Designing a minibinder for malonyl-[acyl-carrier protein] O-methyltransferase

An arginine beside a tyrosine on a target helix is the landmark of this site on bacterial malonyl-[acyl-carrier protein] O-methyltransferase, which also includes tryptophans and a glycine-rich stretch. The binder is a helical protein of 70 residues. All structures and binding effects described here are computed, not measured.

Target sequence: MSNGWDESASAWIADMGERGDYGREFVLDAPMMDRVRAKEFEVALDVGCGEGRFCRMMRGCGIQTVGIDPTAALIEHARRRDPEGDYRVGQAEALDFPDQTFDLVVSYLTLIDIPDVARAIAEMARVMRPGGTLLIANLGSFNTAAVNGGWTPGGDGEKRFCIDHYLTERPEWVSWRGIRIQNWHRPLSRYMSLLLEQNLNLRHFSEPEPVGADAATAERYRRVPWFMMMEWEKPKA

Starting binder: TYEEALKRAEKRFELMMKALKEIAEDAKIMGERPEDGLKKQMKDIKKDFKETLKEIERRHKNGEGFEDIN

Backbone model:
């Protein structure tokens, strides 16, 4: 299990703080919570819950929430932070729950960490109730296809976001703020095919912009989006 | 001219290095994940600048023009 998460857990916890990182606080939390509030969900699973921040947000809406993450140090921190919550060590590729358990399954910036994403998606679909929702936030595939960090100066100092090898699914080591982990680039078609194969119906797709961020930051992400969000529904029985 | 070619190469290098520093600072603030790629870009920009200066010097010695050096 040498994907870097065990070694990076402490740095990641410190970086997340109370409100999450920039992407969570200014780009994803508001639209993700809009989708969570759009229905009266009863029982949710957060796959890749980390230290439990999004679980706490969903529990604040009155949703019975289980968080699962393979990194024991993150789960230990989640339990200390939220002793009344239900946090478990486990892997997305083999969810230890019965079929059709949750009316909401969330994958919030998790799929990029998972080597066997096909098994993980199949497991997420398996544990969804009929009529249930799978809510995904992920790095956008244009972002993960970045070469040399993406943003690149031209000879006149103008910056452009550079991608290459877009159709080649690949792992890459990434580093920031004392964190060093393995992420995956996958073309958008890879994710879409896997989700369609689960007989799920797409209800929402977006590439959200920053909300409340300064103008320069917002401009950057209007030029090339950082994230994508998807909402999939399992047919009713 | 030789002097004009040198000034263009130096200005290009200056602009690219300034932009790369801005990219790195933005990535740090936002928690973007480009650290290894930015190091490679910096190395490549410096290498390209050195190679450009060598080509300008070679053309100067040979009496060649500089119009297609970027």

Every change is made in the binder. Each design is built from and compared with the reference, the best design so far, initially the starting binder.

1. What happens with histidine in place of Glu32 and valine in place of Lys40? Predicted affinity is about the same, so the reference stays. Glu32, in the binder's loop, forms a salt bridge with target Arg220 and a hydrogen bond with Tyr221, and histidine gives up both. Val40, in the second helix, sits more closely against target Asn148, which may compensate.

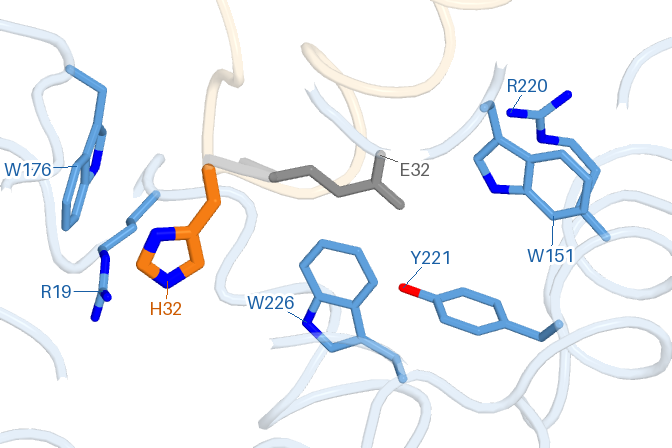
Histidine in place of Glu32 near target Arg220, Tyr221 and Trp226, with the old side chain gray, the new one orange and target residues blue. Only one of the repeated predictions is pictured each time, with dashes for its possible hydrogen bonds; the description keeps to bonds found in a majority of the models.

2. How does the binder fare with glutamate in place of both Asp26 and Lys39? Predicted binding hardly moves, and neither change is kept. On the first helix, the longer Glu26 reaches target Lys159 while retaining aspartate's salt bridge to Arg220. Position 39 has no lasting target contact either way.

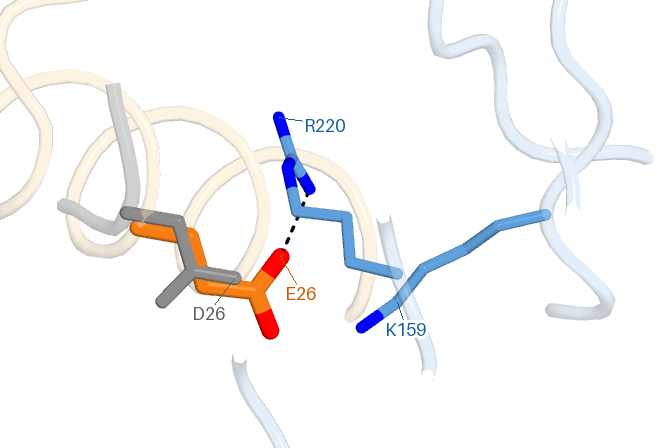
Glutamate in place of Asp26, with target Lys159 and Arg220.

3. What about phenylalanine in place of Leu20 and asparagine in place of Gly37? The pair is predicted to diminish binding. Leu20 rests on target Pro153, which the rigid ring only grazes. Asn37 presses against target Gly149, while the binder's Glu32 loses its salt bridge. Extra bulk may shift the binder.

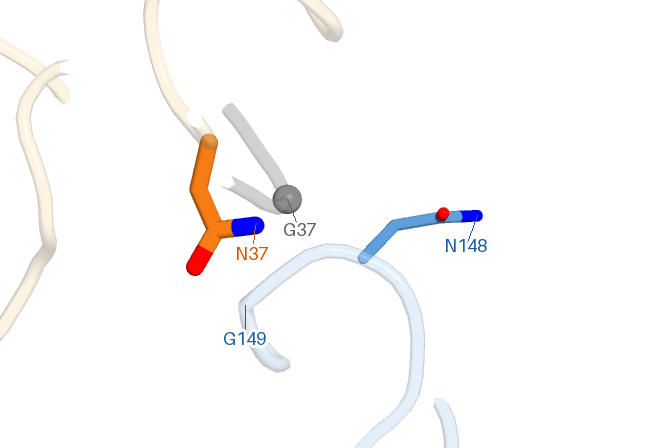
Asparagine in place of Gly37, beside target Asn148 and Gly149.

4. What follows from asparagine in place of Met16 and leucine in place of Gln41? Predicted affinity is lower. Met16 lies along target Pro153, Gly154 and Gly155; the shorter asparagine hydrogen-bonds to the Gly155 backbone but leaves Gly154. Leucine has no polar side-chain atoms to reproduce Gln41's hydrogen bonds to the backbone of target Asn148 and Trp151.

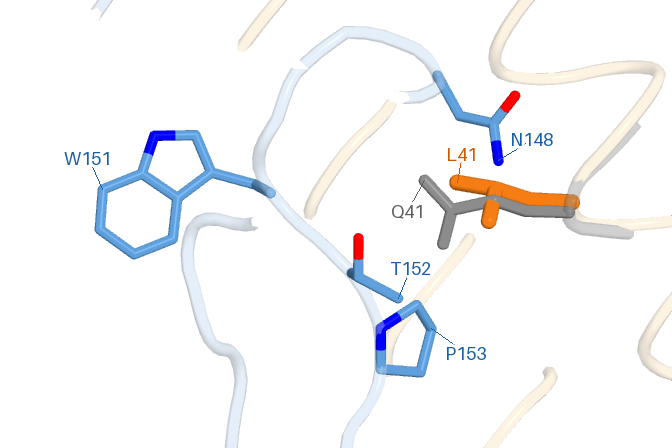
Leucine in place of Gln41, with target Asn148, Trp151 and Thr152.

5. What comes of alanine in place of Lys28 and glutamate in place of Asp36? Predicted binding is essentially unchanged, and the reference stands. Position 28 bonds to target Arg177 through its backbone, which alanine also supplies. Either acid at position 36 pairs with target Arg180.

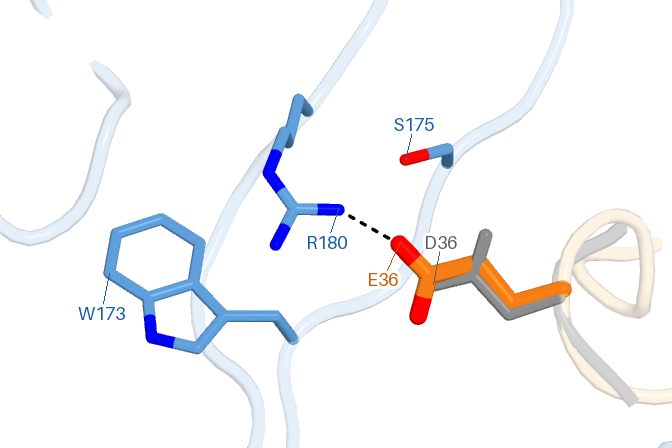
Glutamate in place of Asp36, near target Ser175 and Arg180.

6. How do tyrosine in place of Leu20 and isoleucine in place of Arg33 affect the binder? They are predicted to diminish binding. Like phenylalanine, tyrosine only brushes target Pro153. Arg33 stretches from the loop across target Val174 and Trp176 to hydrogen-bond with Asn183, a reach that short, nonpolar isoleucine lacks. Neighboring Glu32 also loses its polar contacts.

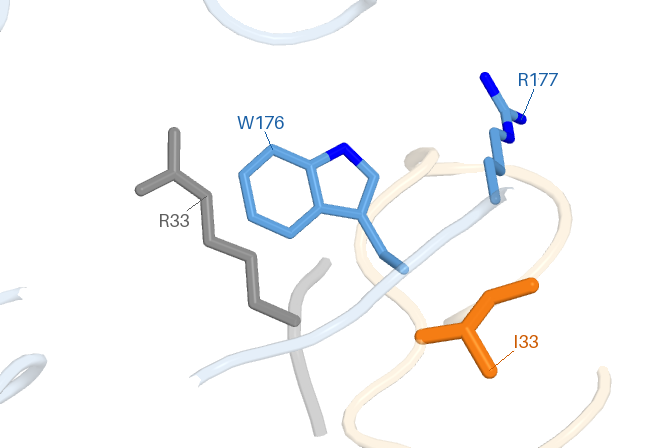
Isoleucine in place of Arg33 near target Trp176 and Arg177, with the old binder laid onto the new pose.

7. What is the effect of alanine in place of Arg12 and leucine in place of Met16? Predicted affinity drops. Alanine loses Arg12's contact with target Gly155, and leucine keeps Pro153 but leaves Gly154 and Gly155. Glycines expose their backbone, and long, flexible side chains probably cover it better.

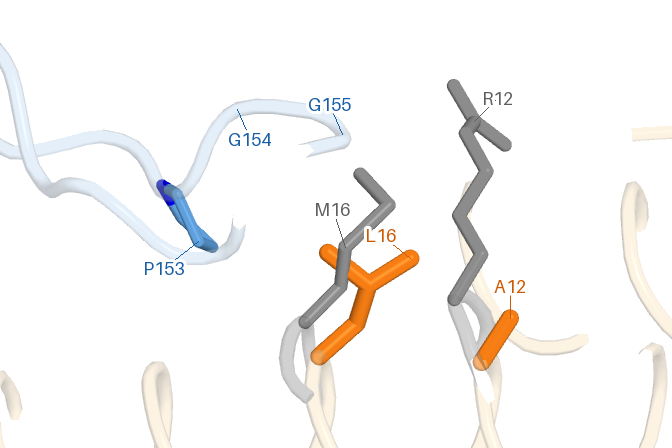
Leucine in place of Met16 and alanine in place of Arg12, with target Pro153, Gly154 and Gly155.

8. What if asparagine in place of Met16 is combined with isoleucine in place of Arg33? This design has lower predicted affinity. Asn16 again trades packing for a bond to the target's Gly155 backbone, Ile33 falls short of target Asn183, and Glu32 loses its polar contacts. Both changes remain suspects, since neither appears alone.

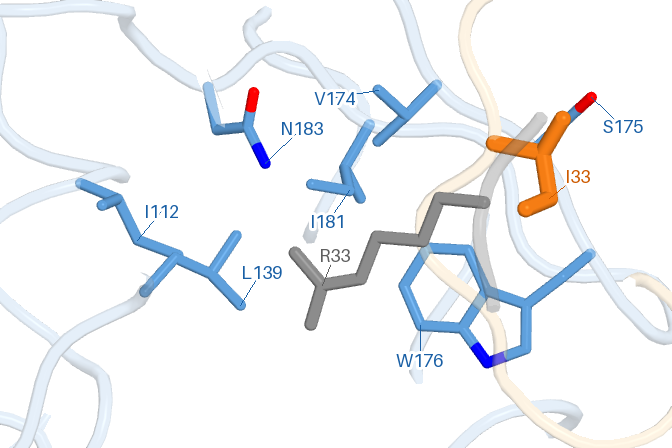
Isoleucine in place of Arg33, with target Val174, Trp176 and Asn183.

9. Where do asparagine in place of Leu15 and arginine in place of Glu35 lead? Predicted binding is diminished. Asn15 still touches target Asp156, whereas Arg35 loses glutamate's light contact with target Ser175 and Trp176. The binder's Arg33 also drops its hydrogen bond to Asn183. These modest shifts do not clearly explain the result.

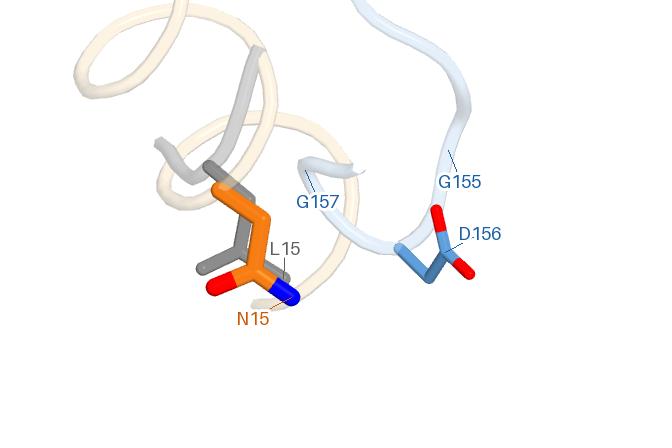
Asparagine in place of Leu15, beside target Gly155, Asp156 and Gly157.

10. What do tryptophan in place of Arg12 and leucine in place of Gly37 do? Predicted affinity is far lower. No reliable bound arrangement emerges, so new contacts cannot be read. Gly37 lies near target Asn148 and Gly149, where leucine may not fit, but the bulky tryptophan could also be responsible.

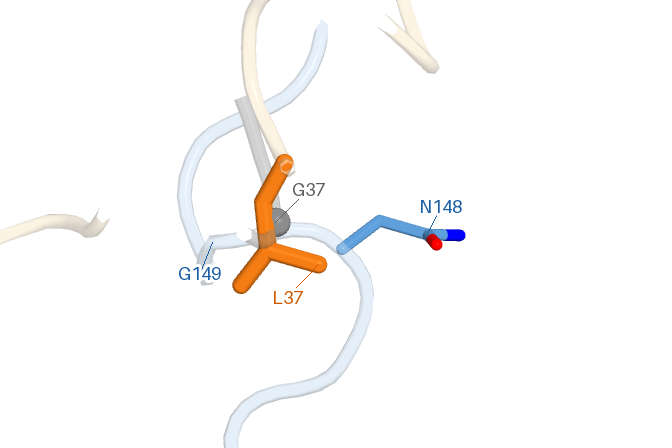
Leucine in place of Gly37, with target Asn148 and Gly149.

11. How does a design with valine in place of Ala19 and leucine in place of Glu22 compare? Its predicted affinity is lower. Both original residues touch target Lys159, Glu22 through a salt bridge, and neither replacement does. The binder's Asp26 picks up a bridge to that lysine, apparently without making good the loss.

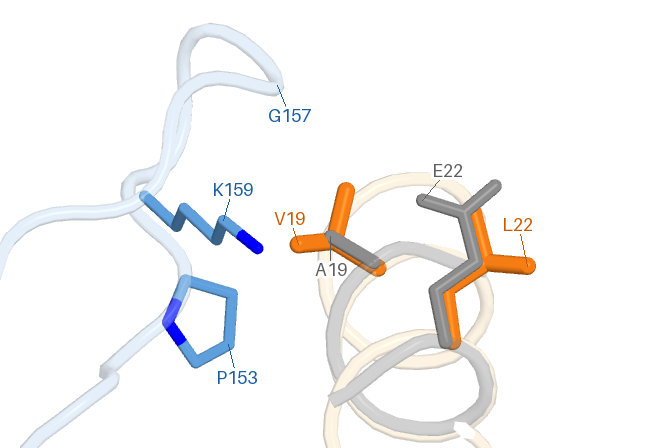
Valine in place of Ala19 and leucine in place of Glu22, with target Pro153, Gly157 and Lys159.

12. What results from glutamate in place of Asp26 and aspartate in place of Met42? The combination is predicted to boost binding and becomes the reference. Glu26 bridges target Lys159 and Arg220, while position 42 in the second helix has no stable target contact before or after. Design 2 made the same bridges without a gain, so contacts alone do not explain the difference.

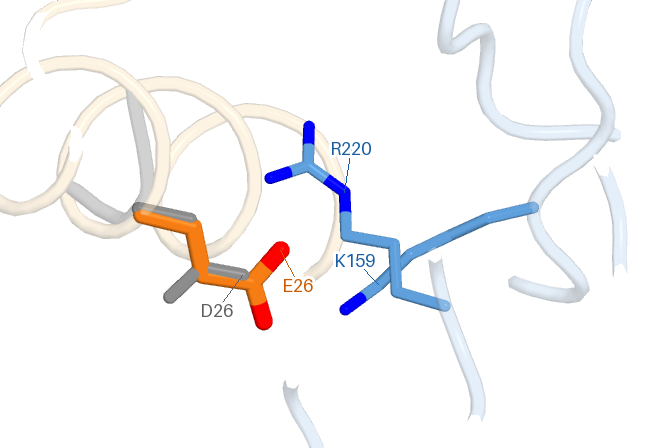
Glutamate in place of Asp26, shown with target Lys159 and Arg220.

13. What happens with lysine in place of Glu32 and methionine in place of Leu38? They are predicted to diminish binding. Lys32 still touches target Trp226 but loses the bonds to Arg220 and Tyr221, and its positive charge probably suits that arginine poorly. Position 38 only skims the target with either side chain.

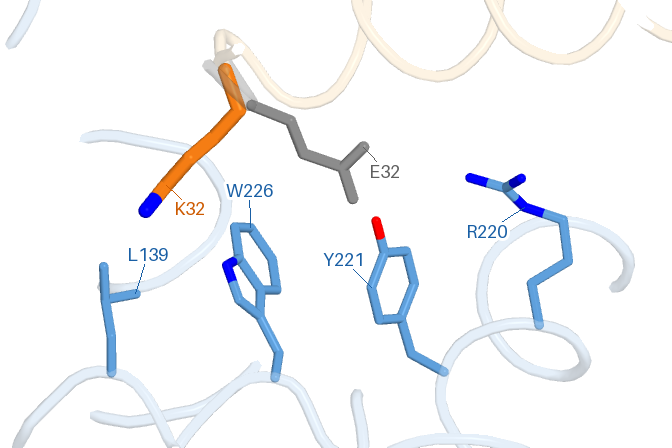
Lysine in place of Glu32, with target Arg220, Tyr221 and Trp226.

14. What about arginine in place of Met30 and alanine in place of Pro34? Predicted affinity is higher, and both carry forward into a new reference. At the end of the first helix, Arg30 retains methionine's contact with target Tyr22, gives up packing against Arg220 and Tyr221, lies against Trp226 and hydrogen-bonds to Thr217. Ala34 touches target Gly149 as proline did. The binder's Glu32 and Arg33 gain packing on Tyr221 and Leu139 respectively, although Glu26 loses its salt bridges. The loop may settle better, but neither change can take sole credit.

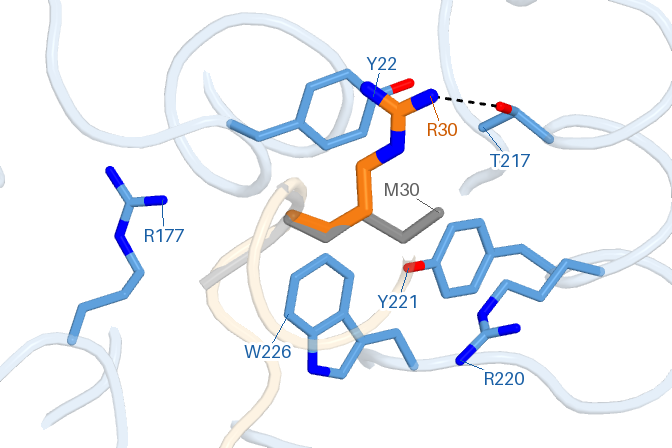
Arginine in place of Met30, among target Tyr22, Thr217, Arg220 and Trp226.

15. How does the binder respond to arginine in place of Glu26 and isoleucine in place of Glu32? The pair is predicted to diminish binding sharply, and no dependable complex is modelled. Both glutamates contact target Arg220 in the reference. Removing both acids and adding a positive charge plausibly turns attraction into repulsion.

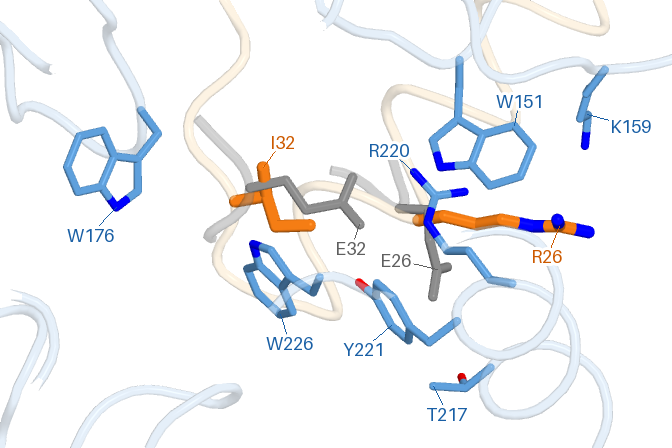
Isoleucine in place of Glu32 and arginine in place of Glu26 near target Lys159, Arg220 and Tyr221, with the variant laid onto the earlier design's pose.

16. What comes of lysine in place of Arg12 and isoleucine in place of Arg30? Predicted affinity holds about level, and the reference is retained. Lysine covers target Gly155 as arginine did. Ile30 loses the hydrogen bond to target Thr217 but nestles against it and Tyr22, Tyr221 and Trp226, suggesting that nonpolar packing can serve here too.

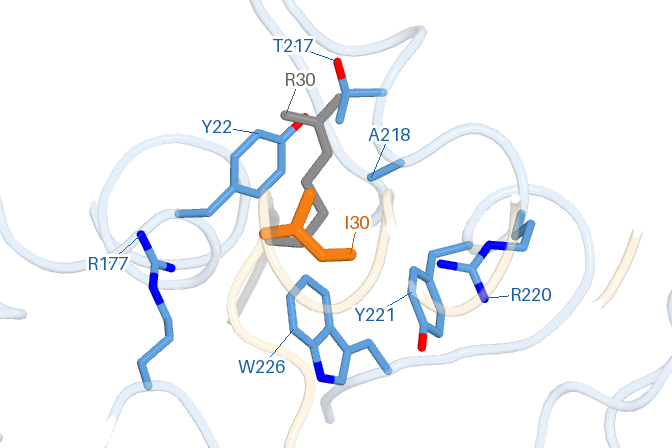
Isoleucine in place of Arg30, with target Tyr22, Thr217, Tyr221 and Trp226.

17. What is the effect of valine in place of Ile23 and leucine in place of Glu35? Predicted affinity is lower. The smaller valine keeps target Trp151 and Lys159 but no longer reaches Thr152. Leu35 loses the backbone hydrogen bond and close fit that Glu35 has with target Ser175 in the reference.

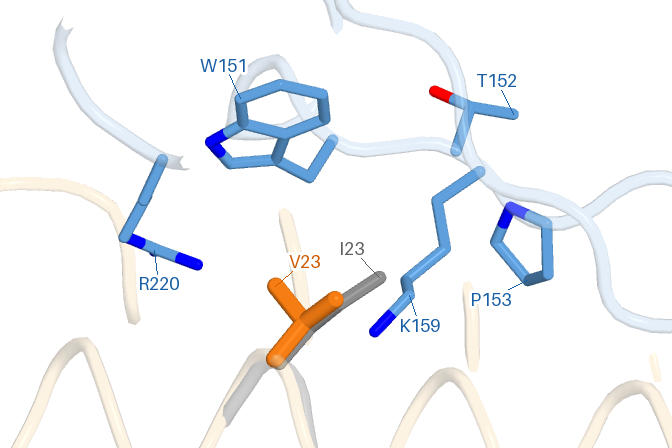
Valine in place of Ile23, with target Trp151, Thr152 and Lys159.

18. What follows from proline in place of Lys28 and phenylalanine in place of Arg33? Predicted affinity falls steeply. Pro28 preserves the backbone bond to target Arg177, and Phe33 still lies on target Leu139, Val174 and Trp176 but cannot hydrogen-bond to Asn183. The binder's Glu35 also loses its bond to Ser175. Proline may strain the first helix, since the contacts alone hardly explain so large a drop.

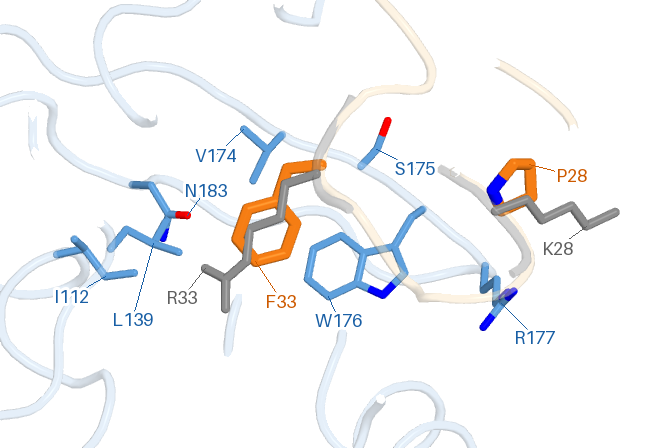
Phenylalanine in place of Arg33 and proline in place of Lys28, with target Val174, Trp176, Arg177 and Asn183.

The best overall is design 14, whose interface is confidently modelled and whose predicted affinity is far higher than the starting binder's. It carries glutamate in place of Asp26, arginine in place of Met30, alanine in place of Pro34 and aspartate in place of Met42.

Final binder: TYEEALKRAEKRFELMMKALKEIAEEAKIRGERAEDGLKKQDKDIKKDFKETLKEIERRHKNGEGFEDIN

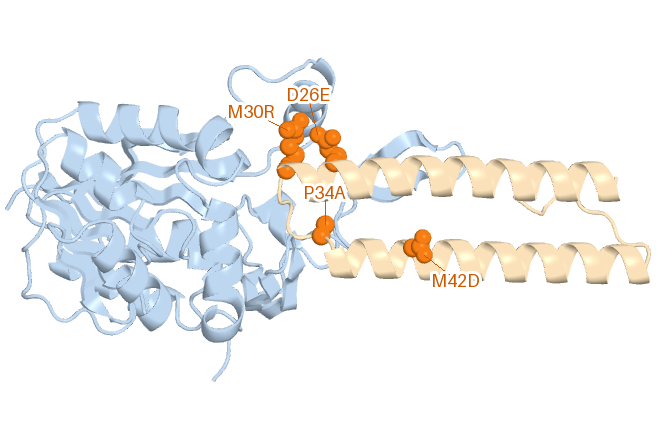
The final complex, with the target pale blue, the binder pale orange and side chains that differ from the start as orange spheres.

Because changes came in pairs, preferences at single positions are inferences. Along the first helix, the predictions favor long, flexible side chains at binder positions 12 and 16 over the target's glycines, Leu20 on Pro153, Ile23 against Trp151 and Thr152, and Ala19 with Glu22 beside Lys159. Arginine or isoleucine at position 30 suits the patch around target Tyr22 and Trp226.

They also favor acids at binder positions 26 and 32 near target Arg220, although histidine at 32 is tolerated alongside Val40, and an acid at 36 for Arg180. Binder Arg33 supplies both packing and a hydrogen bond to target Asn183, while Glu35 and Gln41 bond to the target's backbone. The predictions argue against positive charge at 26 or 32, aromatic rings at 20, nonpolar replacements at 33, added bulk at 37 and, tentatively, proline at 28.